# Mutating a minibinder against the signal recognition particle 19 kDa protein

The starting design is a helical minibinder of 90 residues, modelled against the signal recognition particle 19 kDa protein.

Target sequence: MRATIWPVYIDAKKTKHEGRKVSLEHAITAPKLREISRAAKKLGLNPDVEKDKSYSKSWWENSGRVTVDKTMPKREILMKVSNIIRGYREK

Starting binder sequence: STEELEKKLSPSQRRLLRLFIEGLKHPAMQKILSPEAIERLVEEARRALVKIMRANPNASLEELRGIVAGAMYELIDKYQDEDNLRKAAQ

Structure prediction before any mutation:
Amino acid sequence: MRATIWPVYIDAKKTKHEGRKVSLEHAITAPKLREISRAAKKLGLNPDVEKDKSYSKSWWENSGRVTVDKTMPKREILMKVSNIIRGYREK
Amino acid sequence: STEELEKKLSPSQRRLLRLFIEGLKHPAMQKILSPEAIERLVEEARRALVKIMRANPNASLEELRGIVAGAMYELIDKYQDEDNLRKAAQ
Repeated sequence: MRATIWPVYIDAKKTKHEGRKVSLEHAITAPKLREISRAAKKLGLNPDVEKDKSYSKSWWENSGRVTVDKTMPKREILMKVSNIIRGYREK
Repeated sequence: STEELEKKLSPSQRRLLRLFIEGLKHPAMQKILSPEAIERLVEEARRALVKIMRANPNASLEELRGIVAGAMYELIDKYQDEDNLRKAAQ
């Protein structure tokens, strides 16, 4: 079973009303799809990056997304991915 | 009733509503959802958009766009999960 990670879910620049799903303590600024994918791969979640590189006409295609194996609750995935990215950026 | 409330939106709010709904109807959405799930998603999205716009009458269009986008991502996920459960039950 697959789950979708939208960048907004862990973005420190977004409010919870705007879709952030982790606290600011766990969030990261302007997460990149590549960072999300790398973190998900480290967790063994078999990520796929989905982004239309042509003239996209829809707002959700412009965001892009990463799909992953849902091997644990989605909120736990978001927390772990965010924490791993924070580790990458702190190096 | 949703249609009547939609008529009460400002021109800018109606244009924003149309933009988001057209995005959900984009053929590329079939990569994520079945046609039946898309139909239900769009119906719920119209209701949600009208509710958000009426609850935030003084929000700038930029603020409103952010709130609406966040709600729409959650709806896409909801219907994706529902669609996956329906396929697993077959």

Binder helices 2, 3 and 5 gather around a target loop bearing Trp59 and Trp60. On helix 5, Tyr73 also lies against target Trp6, Val8 and Tyr9, while Glu74 and Asp77 form salt bridges with target Lys21 and Lys74, respectively. All structures and binding outcomes here are predictions, with no affinity measurements behind them.

## Step 1: F20L, A28S and Q80E

Together, F20L, A28S and Q80E are predicted to stabilize the complex. Gln80 only hydrogen-bonds to target Thr4; Glu80 keeps that bond, reaches the Thr4 backbone and adds a salt bridge to target Lys74. Leu20 gives up the backbone hydrogen bond of Phe20 to target Trp59 but touches both loop tryptophans. Position 28 trades contact with Trp60 for a backbone hydrogen bond to target Arg65.

The pose shifts, pairing binder Lys31 with target Glu50. Better charge matching plausibly helps, though no mutation can be credited alone. This design becomes the running best.

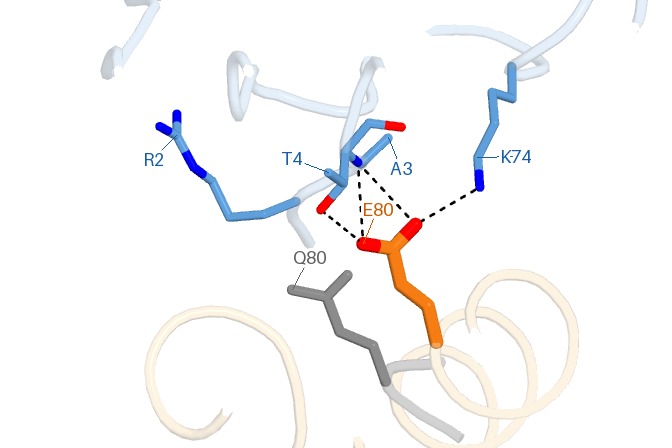
Q80E beside target Arg2, Ala3, Thr4 and Lys74, with the old side chain gray, the new one orange and target residues blue. In every panel, a dashed line is a polar contact in that particular model; the description keeps to bonds found in a majority of the models.

## Step 2: K51A and I67R

The K51A and I67R pair is computed to be neutral. Binder position 51 has no lasting target contact as lysine or alanine, and Arg67, like isoleucine, only grazes target His17. A salt bridge appears between binder Asp81 and target Lys70 without evident benefit. The running best stays.

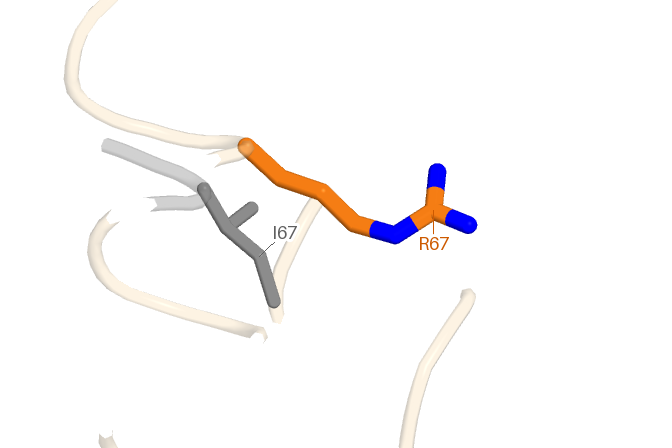
I67R, with no target residue near enough to be drawn.

## Step 3: E43R and I67R

Combining E43R with I67R leaves predicted stability about the same, and neither is kept. The charge reversal on binder helix 4 lies away from the interface, and Arg67 again only brushes target His17, which probably explains the indifference.

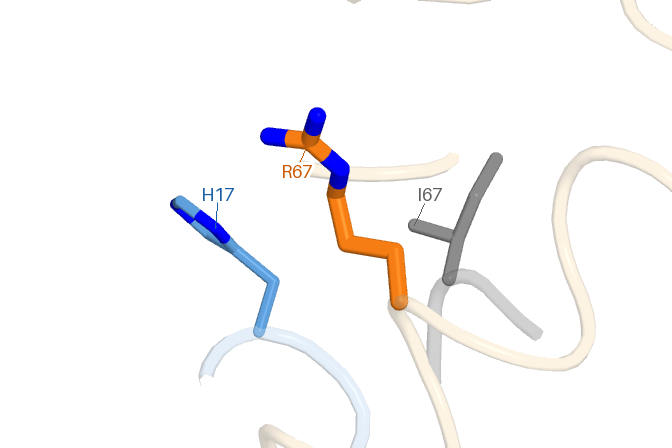
I67R near target His17.

## Step 4: L24W, E80W and D81W

With L24W, E80W and D81W, the design is expected to be a far weaker binder and is set aside. No reliable pose emerges, so the new contacts are unknown. Tryptophan cannot reproduce the Glu80 salt bridge to target Lys74, and it may be too large where Leu24 meets target Trp60.

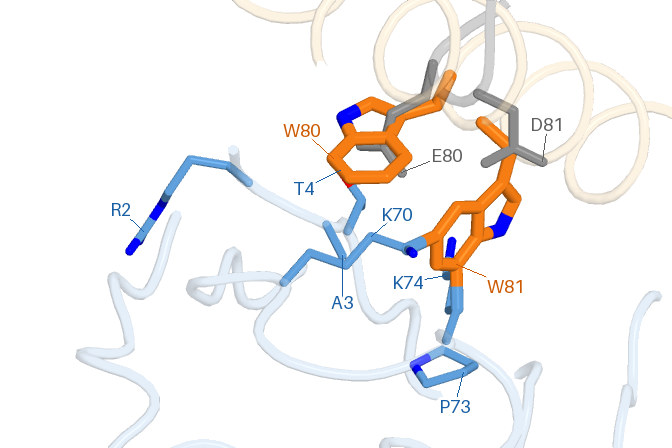
E80W and D81W with target Arg2, Ala3, Thr4, Lys70, Pro73 and Lys74.

## Step 5: G23P, D77S and N84F

G23P, D77S and N84F are predicted to destabilize the complex severely, and the binder's placement becomes uncertain. Serine lacks the charge with which Asp77 engages target Lys21 and Lys74. Phenylalanine lacks the amide suited to Asn84's hydrogen bond with the target Arg2 backbone, and proline may distort helix 2. Any of these could contribute; none is retained.

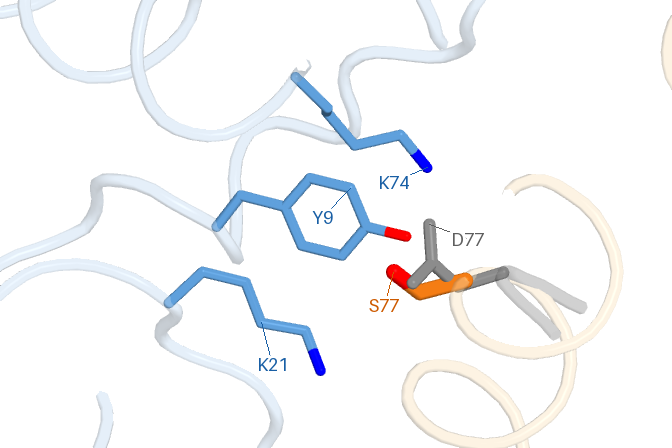
D77S with target Tyr9, Lys21 and Lys74.

## Step 6: I32L and D77T

The computed effect of I32L with D77T is strongly unfavorable, again without a trustworthy pose, and both are dropped. Leucine changes the shape of the side chain resting against target Arg65, while threonine removes the charge between the target lysines. The recurrence makes the loss of binder Asp77 a likely cause, without isolating it.

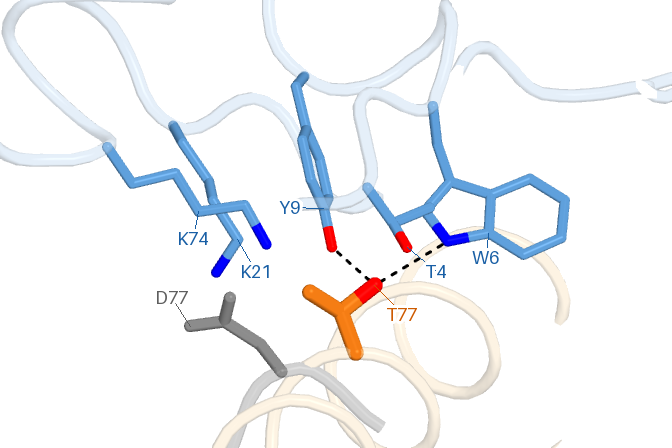
D77T with target Thr4, Trp6, Tyr9, Lys21 and Lys74.

## Step 7: L19P and I32V

L19P and I32V give what is expected to be a weaker binder, so the running best stands. The shorter Val32 touches target Thr67 in place of Arg65. Position 19 is marginal to the interface before and after, but proline lacks a backbone NH and may strain helix 2. New polar contacts, including binder Ser28 to target Arg65, apparently fail to compensate.

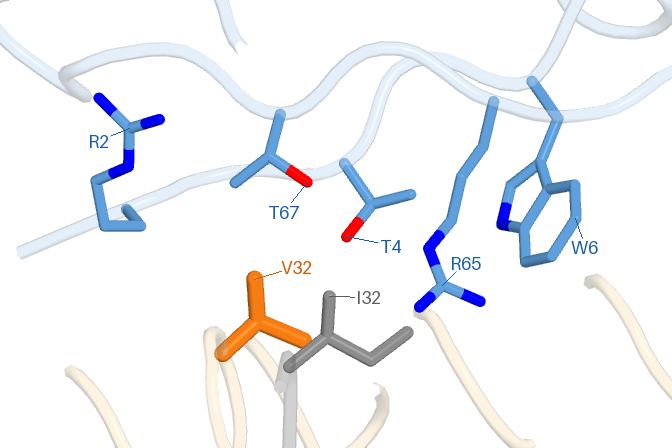
I32V with target Arg2, Thr4, Trp6, Arg65 and Thr67.

## Step 8: L20M and I76H

Predicted stability is essentially unchanged by L20M and I76H, which are not carried forward. Met20 covers target Trp59 and Trp60 as leucine does. His76 loses the contact of isoleucine with Trp60, but touches target Thr4 and hydrogen-bonds to Trp6. The polar gain may simply offset the hydrophobic loss.

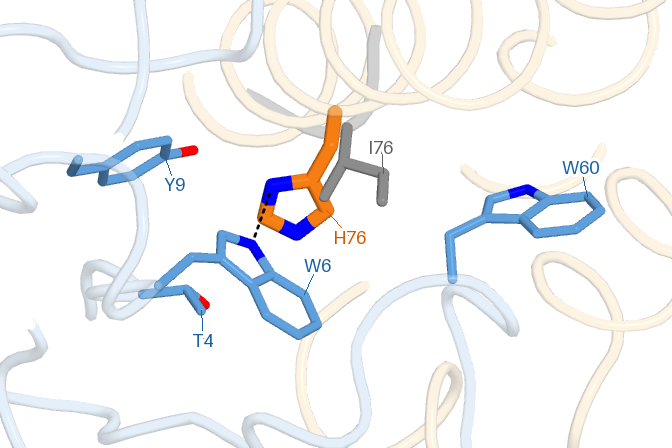
I76H with target Thr4, Trp6, Tyr9 and Trp60.

## Step 9: G23H, L61I and D81Q

The set G23H, L61I and D81Q is computed to be highly unfavorable and is discarded. His23 meets target Ser58, Gln81 meets target Met1, and Ile61 loses a faint contact with target Trp59. The pose shifts, separating binder Ser28, Lys31 and Tyr73 from target Arg65, Glu50 and Tyr9, respectively. Bulk in place of glycine may force this movement, and the new contacts evidently do not repay it.

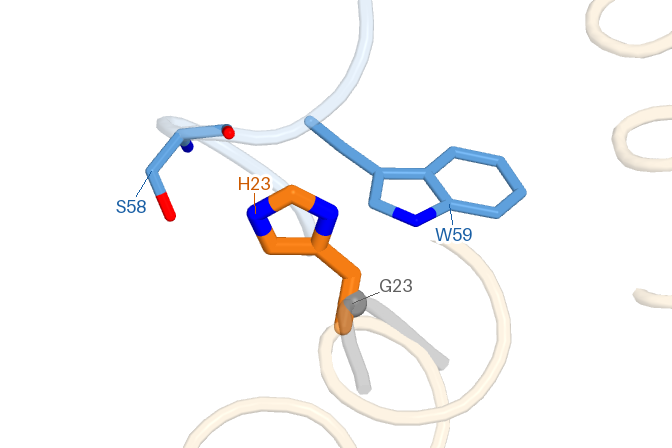
G23H with target Ser58 and Trp59, the old binder laid onto the new pose.

## Step 10: G70A and E80Y

A much weaker binder is expected from G70A and E80Y, and neither is adopted. Tyr80 lies against target Arg2, abandoning the glutamate's bonds to target Thr4 and Lys74. Ala70 puts a methyl against target Glu18, which glycine only skirts. The binder shifts and loses its links to target Glu50 and Arg65, perhaps through lost anchoring, crowding or both.

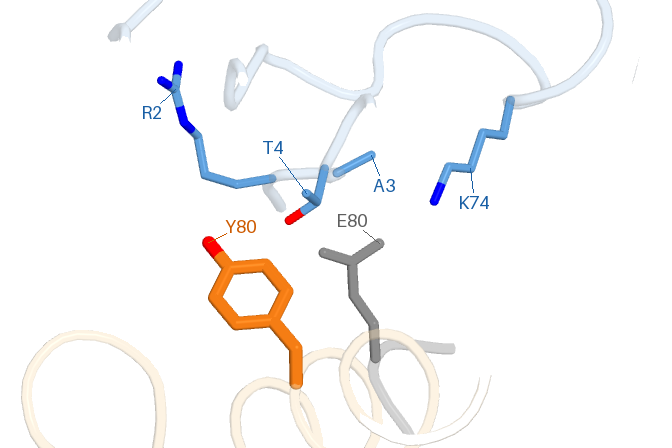
E80Y with target Arg2, Ala3, Thr4 and Lys74.

## Step 11: L24F, L61Y and D77H

L24F, L61Y and D77H are predicted to destabilize the complex greatly, leaving no dependable pose, and are rejected. Aromatic rings replace leucines near target Trp60 and Trp59, where room may be limited. Histidine, like serine and threonine, cannot supply the negative charge that binder Asp77 offers the target lysines.

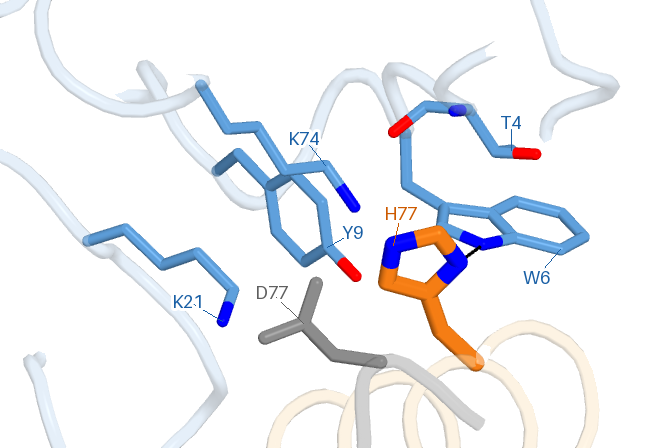
D77H with target Thr4, Trp6, Tyr9, Lys21 and Lys74.

## Step 12: S28A and R65K

S28A with R65K is computed to be unfavorable, and the running best holds. Returning to Ala28 loses the backbone hydrogen bond to target Arg65, presumably through local repositioning, since alanine has the same backbone groups. Binder Lys65 still touches target Trp59 but lacks the arginine's hydrogen bond to its backbone. Fresh contacts from binder Ala69 and Gly70 seem insufficient to cover these losses.

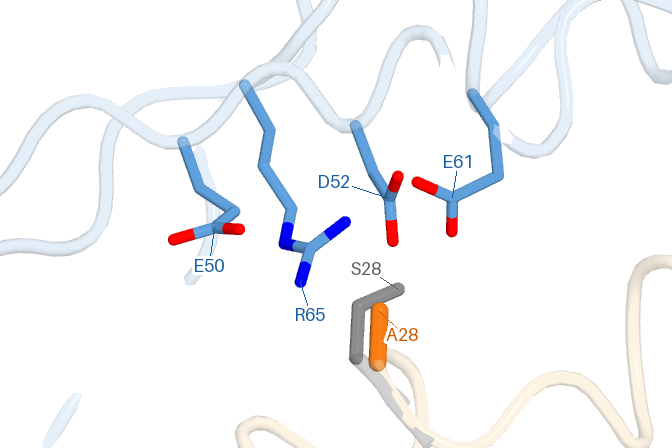
S28A with target Glu50, Asp52, Glu61 and Arg65.

## Step 13: R65E, Y73L and N84L

Introducing R65E, Y73L and N84L is predicted to destabilize the complex sharply; no credible pose remains, and the set is dropped. Leucine is probably too small to span target Trp6, Val8, Tyr9 and Trp60 as Tyr73 does. Glu65 and Leu84 also lack side-chain donors for the target backbone at Trp59 and Arg2.

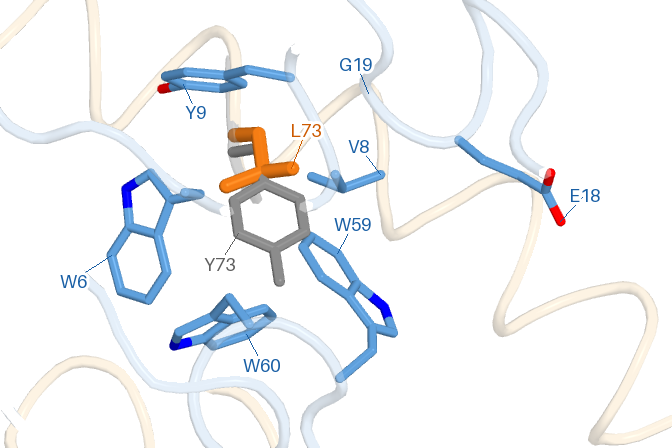
Y73L with target Trp6, Val8, Tyr9, Glu18, Gly19, Trp59 and Trp60.

## Step 14: L5E and E74R

L5E and E74R yield what is expected to be a stronger binder, which becomes the running best. Binder Glu74 has no steady partner in the pose adopted at step 1, whereas the longer Arg74 donates a hydrogen bond to the target His17 backbone. Position 5, on helix 1, stays clear of the target. The new bond is the likelier explanation, although the mutations are not tested separately.

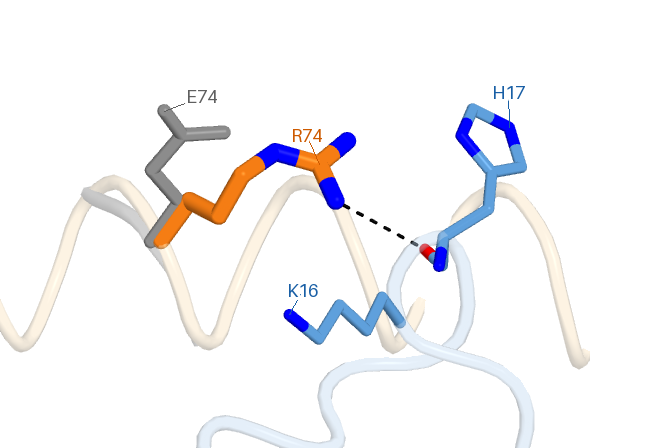
E74R with target Lys16 and His17.

## Step 15: L16V and G70L

The combination of L16V and G70L is computed to be unfavorable and is not kept. Val16 remains against target Trp59, while Leu70 presses on target His17, which glycine hardly reaches. Contacts are gained elsewhere too, so they do not readily explain the decline. Crowding at position 70, or valine's lower helix propensity, may be responsible.

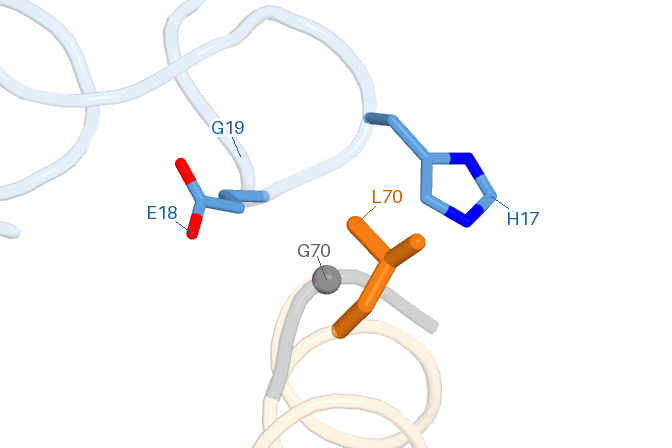
G70L with target His17, Glu18 and Gly19.

## Step 16: L16M, G70H and D81R

With L16M, G70H and D81R, a far weaker binder is expected, and the running best is unchanged. Met16 loses the leucine's contact with target Trp59, His70 only skims target Lys16 and His17, and Arg81 finds no partner. Binder Tyr73 also leaves target Glu61. Added bulk, and positive charge near target lysines, may contribute, but the contacts explain the large decline only partly.

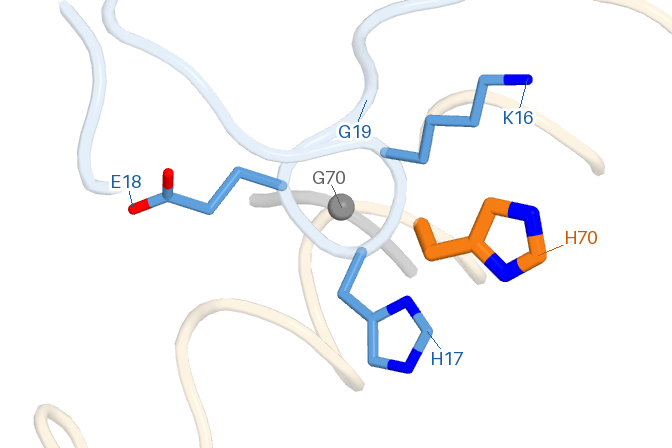
G70H with target Lys16, His17, Glu18 and Gly19.

## What this target favors

The best design overall comes from step 14 and carries L5E, F20L, A28S, E74R and Q80E. It has a confidently modelled interface and is expected to be a far stronger binder than the start.

Final binder sequence: STEEEEKKLSPSQRRLLRLLIEGLKHPSMQKILSPEAIERLVEEARRALVKIMRANPNASLEELRGIVAGAMYRLIDKYEDEDNLRKAAQ

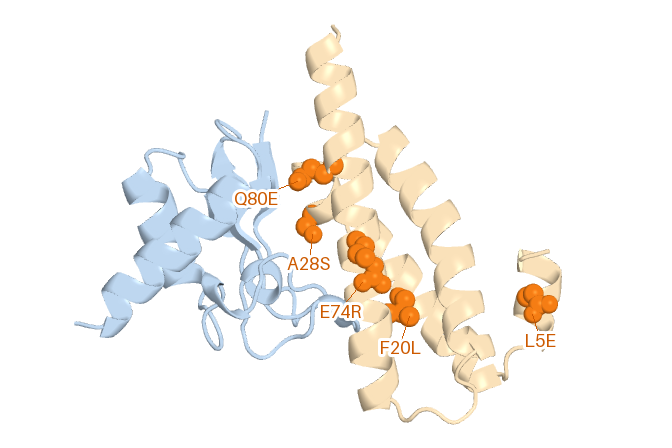
The final complex, with the target pale blue, the binder pale orange and side chains that differ from the start as orange spheres.

The predictions favor a largely aliphatic cradle for the target's tryptophans. Binder Leu16, Val68 and Arg65 meet Trp59, while Leu20, Leu24, Met72 and Ile76 meet Trp60. The broad ring of binder Tyr73 joins this patch to target Trp6, Val8 and Tyr9. Methionine at 20 with histidine at 76 is tolerated.

Around this core, they favor acidic residues at binder positions 77 and 80, facing target Lys21, Lys74 and Thr4, and hydrogen-bond donors at 74 and 84 for the target backbone at His17 and Arg2. On helix 3, Lys31 complements target Glu50, while Ser28 and Ile32 engage target Arg65.

The computed results argue against neutralizing binder Asp77 or Glu80, shrinking Tyr73, enlarging Gly23 or Gly70, placing aromatics at 24, or putting proline in helix 2. Because every step changes several residues at once, each of these preferences remains an inference.